The target is a bacterial glutamyl-tRNA amidotransferase, possibly just one domain of it.

Target sequence: MSQLADEIKKRMFAAMKAGNTAEKEILRVATGEITMTAARESRELSDEDVQGILRKMLKSVRETLPQADAESRATLELEESVLLSLLPKALSVDELVAALTSVADAIRSAPGEGPAMGAAMKALKSQGITAEAKTVTQAIQKIRS

Starting binder: DSDDDDDEDEEEVREWLREELEYISRAFLRQAGKADNPDELRAAIKAFVEQLEDLIEAVKYLRQ

All structures and binding changes described here are computational predictions, not experimental observations.

What does K34R do in the binder's first helix? The starting design is the first template, and it has no reliable placement on the target, so Lys34 has no known partner.

Result: The replacement is predicted to be neutral. Arginine keeps the positive charge, the placement remains uncertain, and the template stays.

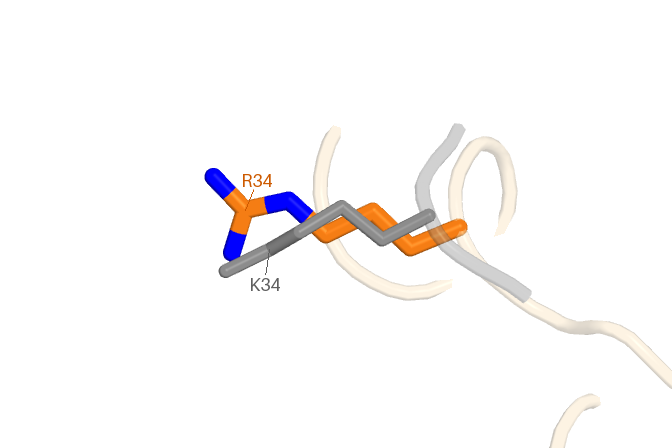
K34R is shown with no target residue near enough to draw; close-ups use gray for the old side chain, orange for the new and blue for target residues. Only one of the repeated predictions is pictured each time, with dashes for its possible hydrogen bonds; the text counts only contacts that most of the models share.

How does the design respond to D6G and E20H, which remove acidic side chains from the first helix? Neither original residue has a contact that can be trusted.

Result: This variant is expected to be a weaker binder. It still finds no dependable position, so contacts cannot explain the decline or assign it to either replacement.

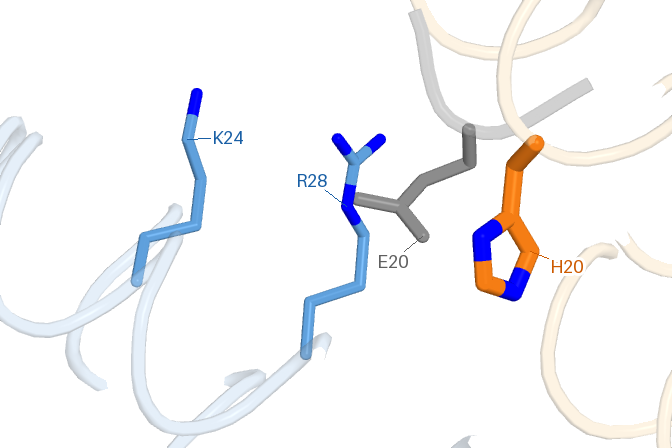
E20H is shown with target Lys24 and Arg28.

What about L62W, which puts a large aromatic ring near the end of the second helix? Leu62 has no established partner in this template.

Result: The change is predicted to be deleterious. Docking remains uncertain, leaving no structural explanation, and leucine stays.

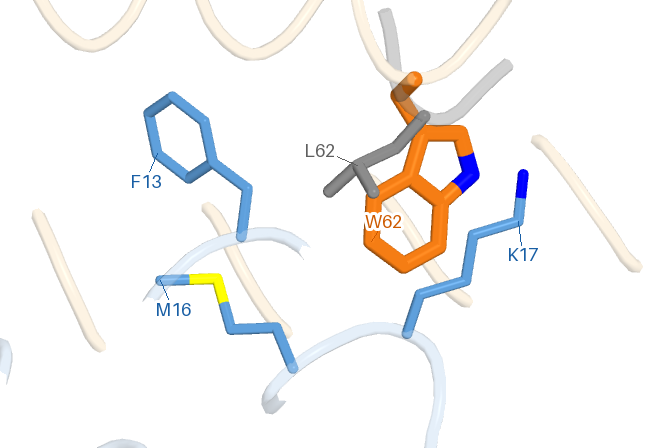
L62W is shown with target Phe13, Met16 and Lys17.

What follows from V13I and E19D, which enlarge a hydrophobic side chain and shorten an acidic one in the first helix? Neither Val13 nor Glu19 has a defined contact.

Result: The variant is expected to be a stronger binder and becomes the template. The binder now takes a definite position, with Asp19 forming salt bridges to target Lys24 and Arg28. Ile13 makes no lasting contact, which points toward Asp19, although this pair alone cannot settle the credit.

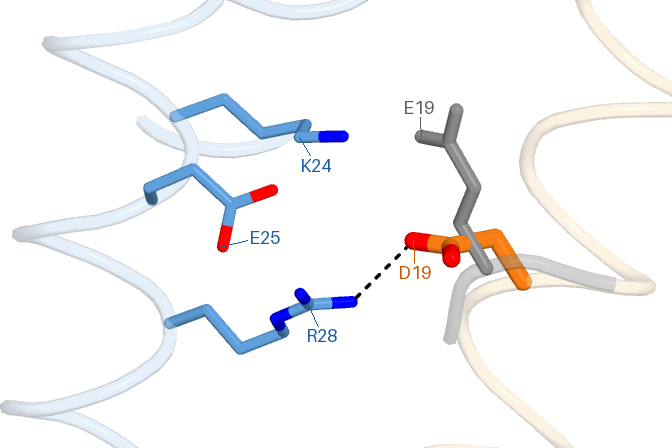
E19D is shown with target Lys24, Glu25 and Arg28.

What happens with D19E, which restores glutamate while keeping Ile13? Asp19 currently pairs with target Lys24 and Arg28.

Result: The reversal is predicted to be deleterious, and the binder's placement becomes uncertain again. This isolates a contribution from Asp19, which stays. Both residues are negative, so the shorter side chain probably holds its carboxylate in a better position for this basic patch.

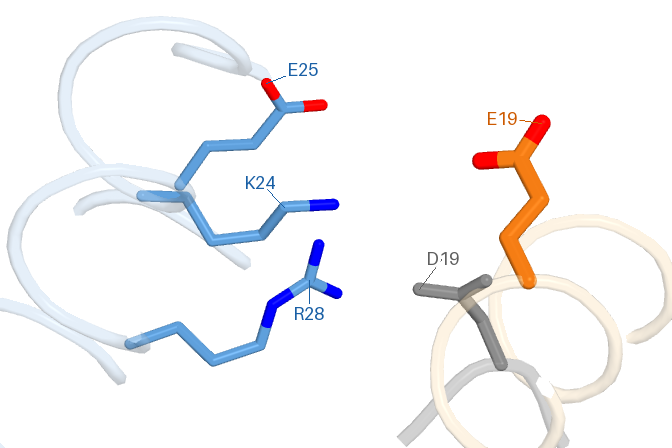
D19E is shown with target Lys24, Glu25 and Arg28.

How does D54Y fare in the second helix? Asp54 rests against target Lys9 and forms a salt bridge with it.

Result: A much weaker binder is expected, with no reliable docking. Tyrosine removes the charge that complements Lys9 and adds a bulky ring, and either could unsettle the interface. Asp54 is retained.

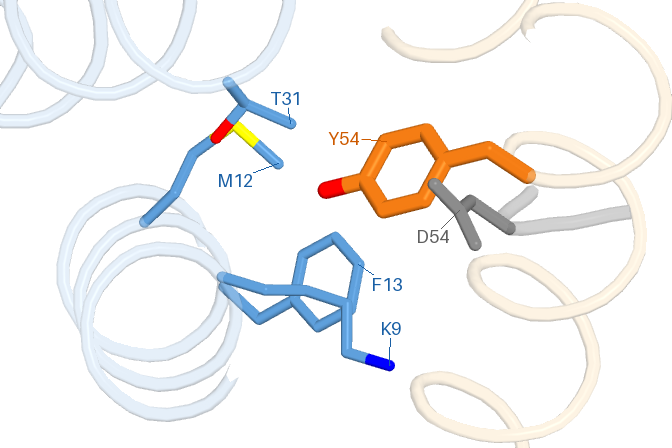
D54Y is shown with target Lys9, Met12, Phe13 and Thr31.

What is the effect of adding a hydroxyl through A47S? Ala47, in the second helix, sits against target Thr35 and Met36.

Result: The replacement is predicted to be strongly deleterious, and the binder loses its defined position. A hydroxyl in this snug spot may give up water without finding a hydrogen-bond partner. Serine also favors helices less than alanine, which stays.

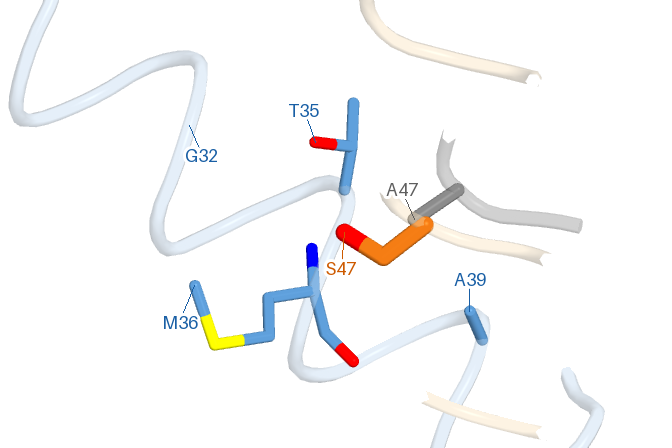
A47S is shown with target Gly32, Thr35, Met36 and Ala39.

How does E20H behave on the current template, paired with K46V? Glu20 forms a salt bridge with target Arg28, while Lys46, in the second helix, lies against target Ala39.

Result: The pair is predicted to be beneficial and is carried forward. His20 trades the salt bridge for close contact with target Met12 and Arg28, Val46 still meets Ala39, and binder Glu57 gains a salt bridge to target Lys9. A ring and a compact nonpolar group may suit these surfaces, but their effects cannot be separated. The earlier E20H variant had a different template and companion, so it did not test histidine in this setting.

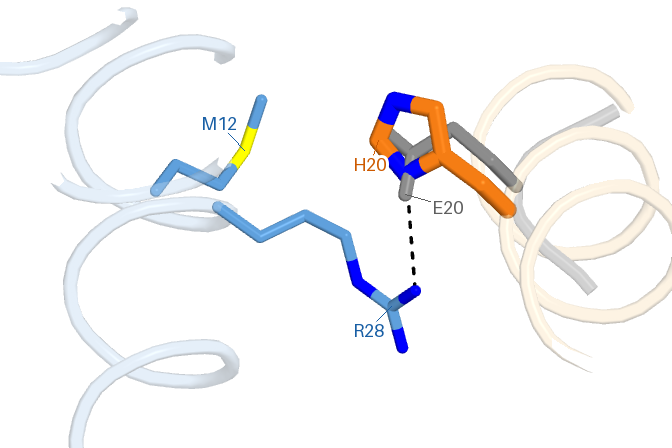
E20H is shown with target Met12 and Arg28.

What do E50K and A58Q do together in the second helix? Glu50 leans on target Thr35, and Ala58 on target Phe13.

Result: This variant is expected to be a much weaker binder and is set aside. Lys50 still meets Thr35, but Gln58 has no persistent contact. Binder Trp16 gains contact with target Met12, while binder Glu57 and Leu62 lose their links to target Lys9 and Lys17, respectively. A polar amide may be ill suited to Phe13, though the charge reversal could also contribute.

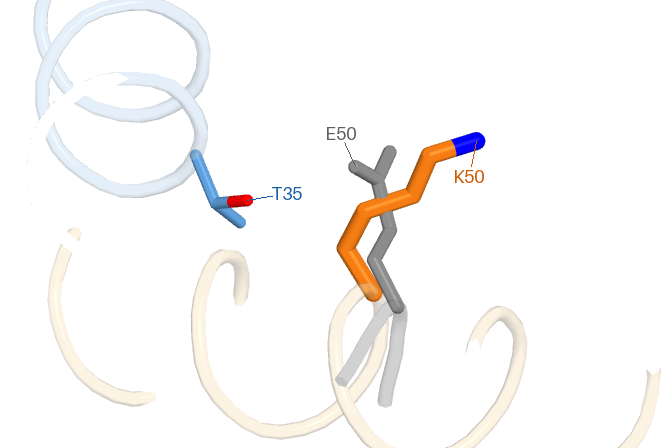
E50K is shown with target Thr35.

How do Q31N and E50Q change matters? Gln31, in the first helix, only grazes target Met36 and Arg40, while Glu50 rests on target Thr35.

Result: A stronger binder is expected, and both replacements enter the template. Asn31 settles against Met36 and Gln50 keeps the Thr35 contact. Binder Arg42 gains a hydrogen bond to target Ser42, although the bridge from binder Glu57 to target Lys9 disappears. The shorter amide may fit better, and a neutral side chain may suit uncharged Thr35, but neither is tested alone.

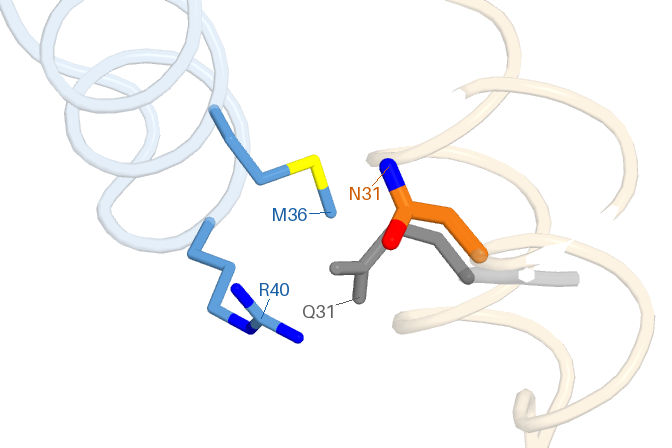
Q31N is shown with target Met36 and Arg40.

What comes of Y23F with A44F? Tyr23, in the first helix, lies along target Arg28, and Ala44, in the second, just brushes target Met36.

Result: The combination is predicted to be strongly deleterious and is dropped. Phe23 keeps the Arg28 contact, Phe44 reaches Met36, and binder Glu57 regains target Lys9. However, binder Asn31 and Ala43 lose contact with target Met36 and Arg40, respectively. The large ring at 44 may wedge its neighbors away, though losing the tyrosine hydroxyl could matter too.

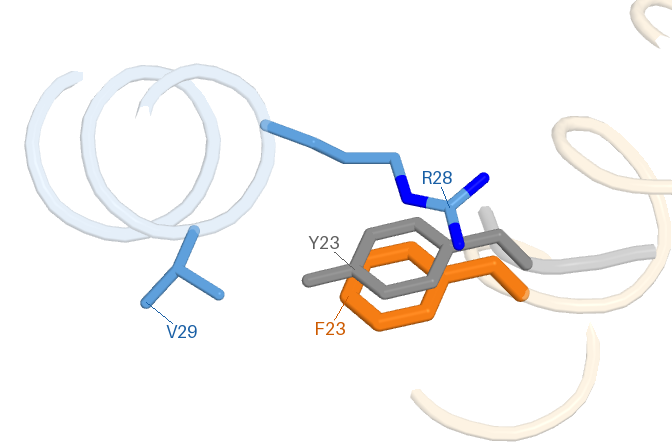
Y23F is shown with target Arg28 and Val29.

What if Q51N shortens one side chain in the second helix while D54E lengthens another? Gln51 skims target Gly32 and Thr35, and Asp54 holds its salt bridge to target Lys9.

Result: The variant is expected to be a much weaker binder, so the template stands. Asn51 skims only Thr35, and Glu54 touches Lys9 without forming the bridge. As at binder position 19, the acid's length may matter, although Q51N could share responsibility.

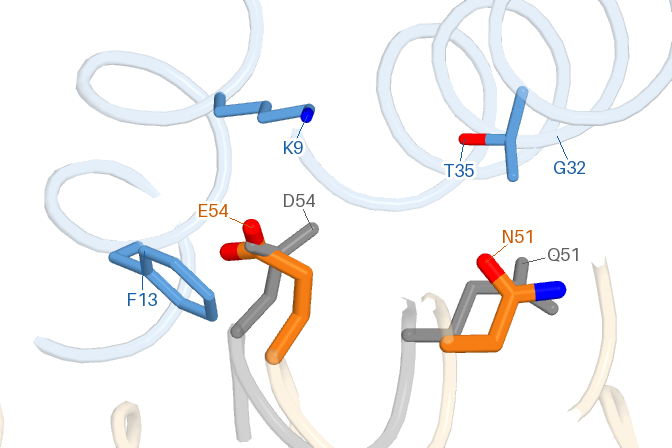
D54E and Q51N are shown with target Lys9, Phe13, Gly32 and Thr35.

How does the interface respond to N31S and Q51F? Asn31 rests on target Met36, while Gln51 lightly touches target Gly32 and Thr35.

Result: These replacements are predicted to be strongly deleterious, leaving no trustworthy placement, and neither is kept. Serine may be too short to reach Met36, or phenylalanine too large for the space over Gly32.

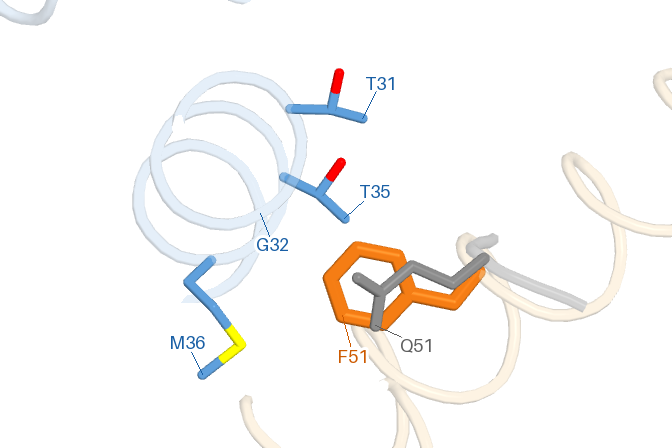
Q51F is shown with target Thr31, Gly32, Thr35 and Met36.

What does D54Y do alongside E40K, also in the second helix? Asp54 and Glu40 form salt bridges with target Lys9 and Arg40, respectively.

Result: The expectation is a much weaker binder, and the pair is discarded. The binder docks differently, with Tyr54 against target Met36, Ala39 and Arg40, and Lys40 without a stable partner. Removing acids at both ends of the interface probably undermines the original arrangement, so tyrosine's new contacts reflect relocation more than improved fit.

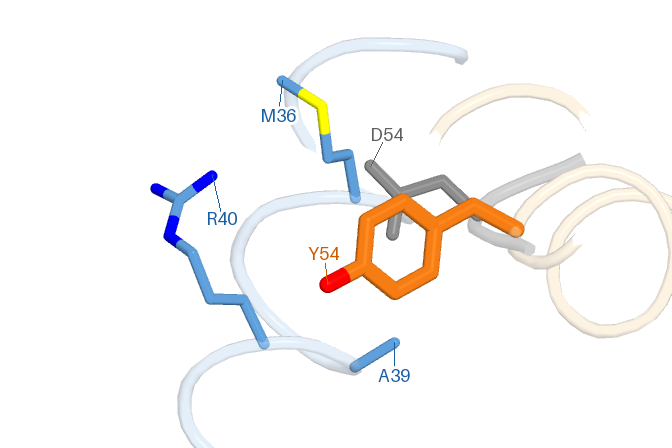
D54Y is shown with target Met36, Ala39 and Arg40, with the old binder overlaid on the new pose.

What happens when W16V replaces a large ring in the first helix with a small branched group? Trp16 lies against target Phe13 and Met16.

Result: The replacement is predicted to be beneficial and joins the template. Val16 keeps only the Met16 contact, but binder Leu55 now meets target Phe13, binder Gln51 settles on target Thr35, and binder Asp19 gains a backbone hydrogen bond with target Arg28. The hydrogen bond from binder Arg42 to target Ser42 is lost. Removing bulk probably lets the surrounding residues sit closer.

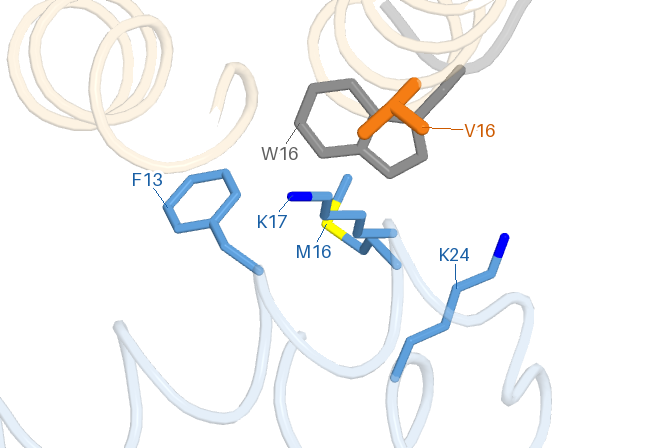
W16V is shown with target Phe13, Met16, Lys17 and Lys24.

How do the aromatic replacements N31F and R42Y fare? In this template, Asn31 only grazes target Met36, and Arg42, in the second helix, only grazes target Ser42.

Result: This variant is expected to be a weaker binder and is not adopted. Phe31 merely brushes target Arg40, and Tyr42 has no consistent contact. The rings apparently find little to cover at this edge of the interface.

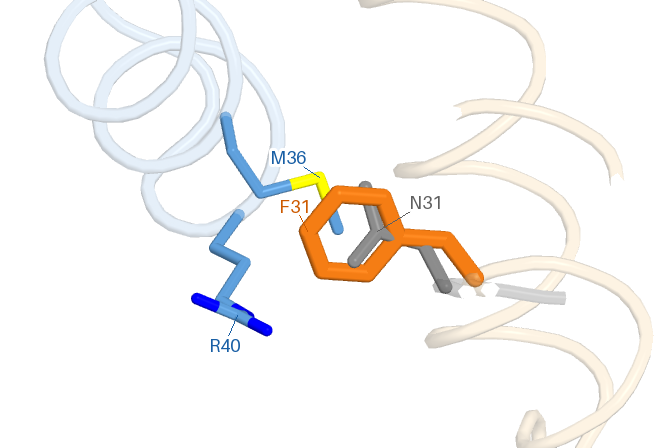
N31F is shown with target Met36 and Arg40.

What do E22R and G33A do in the first helix? Neither Glu22 nor Gly33 maintains contact with the target.

Result: The predicted effect is neutral, and the template is unchanged. The new residues also stay clear of the target, which probably explains why even a charge reversal makes little difference.

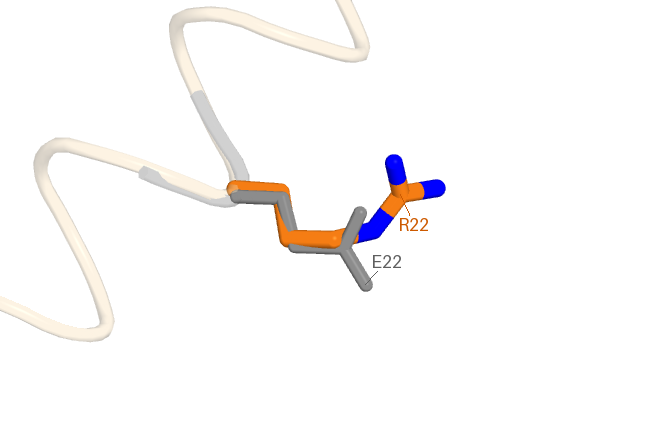
E22R is shown with no target residue near enough to draw.

What follows from enlarging two neighbors through V46I and A47E? Val46 touches target Ala39, and Ala47 sits against target Thr35 and Met36.

Result: A much weaker binder is expected, with no dependable position, so both originals stay. Given the earlier serine result, a large charged group at 47 is the likelier cause, but Ile46 is not tested separately.

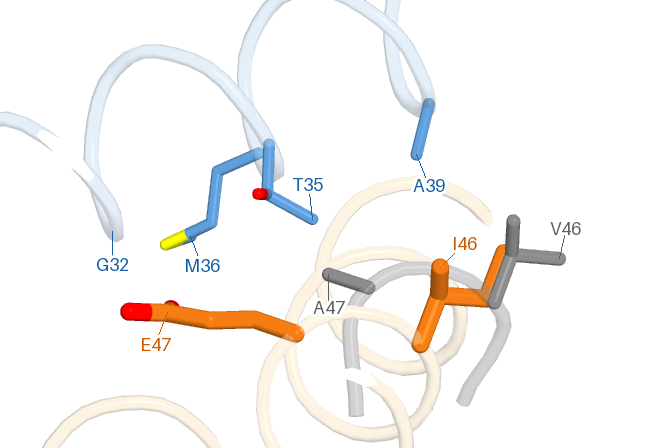
A47E and V46I are shown with target Gly32, Thr35, Met36 and Ala39.

What is the effect of A58L? Ala58 presents just a methyl group to target Phe13.

Result: The replacement is predicted to be beneficial and is kept. Leu58 covers both Phe13 and target Met16. Binder Glu57 gains contact with Phe13 and a salt bridge to target Lys9, and binder Tyr61 reaches target Lys17. In the first helix, Val16 loses target Met16, His20 loses Phe13, and Asp19 loses its backbone hydrogen bond. Leucine probably fills this hydrophobic patch better than alanine, without the polar tip of the glutamine tried earlier.

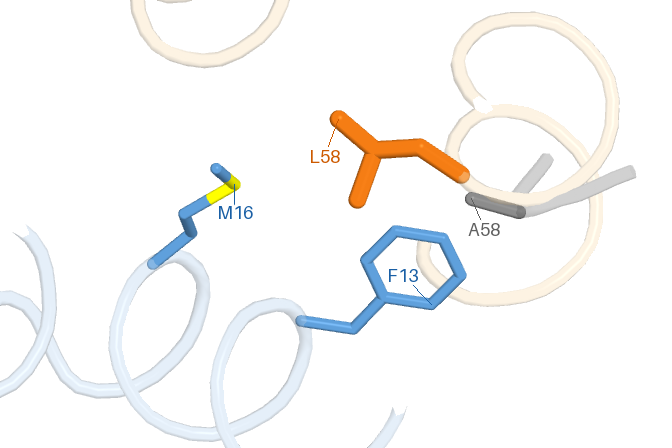
A58L is shown with target Phe13 and Met16.

That variant is the best overall, carrying V13I, W16V, E19D, E20H, Q31N, K46V, E50Q and A58L. It is expected to be a much stronger binder than the starting design, and its interface is predicted with confidence.

Final binder: DSDDDDDEDEEEIREVLRDHLEYISRAFLRNAGKADNPDELRAAIVAFVQQLEDLIELVKYLRQ

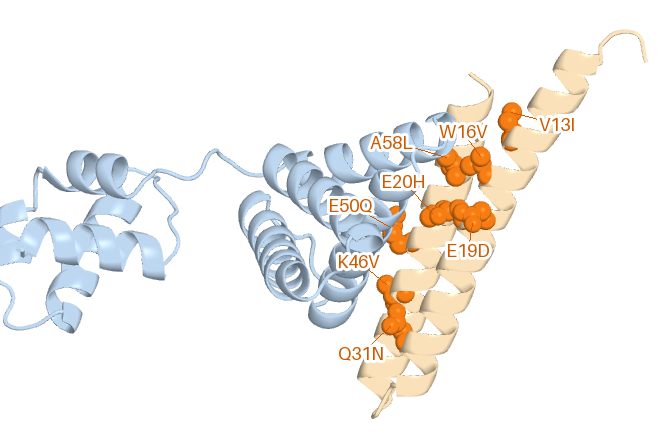
The final complex is shown with the target in pale blue, the binder in pale orange and side chains that differ from the start as orange spheres.

The predictions favor acids placed against this target's basic residues: binder Asp19 at target Lys24 and Arg28, Asp54 and Glu57 at target Lys9, and Glu40 at target Arg40. Aspartate is preferred to glutamate at 19, and possibly at 54. The binder's His20 and Tyr23 rings also lie against target Arg28, with His20 hydrogen bonding to it and reaching target Met12 and Met16.

Around target Phe13, Met16 and Lys17, the modelled interface favors leucine at binder position 58, supported by Tyr61 and Leu62, with a small side chain at 16 to leave room. Along target Thr35, Met36 and Ala39, it favors compact or neutral binder residues: Asn31, Ala43, Val46, Gln50 and especially Ala47.

The predictions argue against a polar group at binder position 47, loss of the acid at 54, and tryptophan at 16. Less certainly, because they come with other replacements, large rings at 31, 42, 44 and 51 and glutamine at 58 also appear best avoided.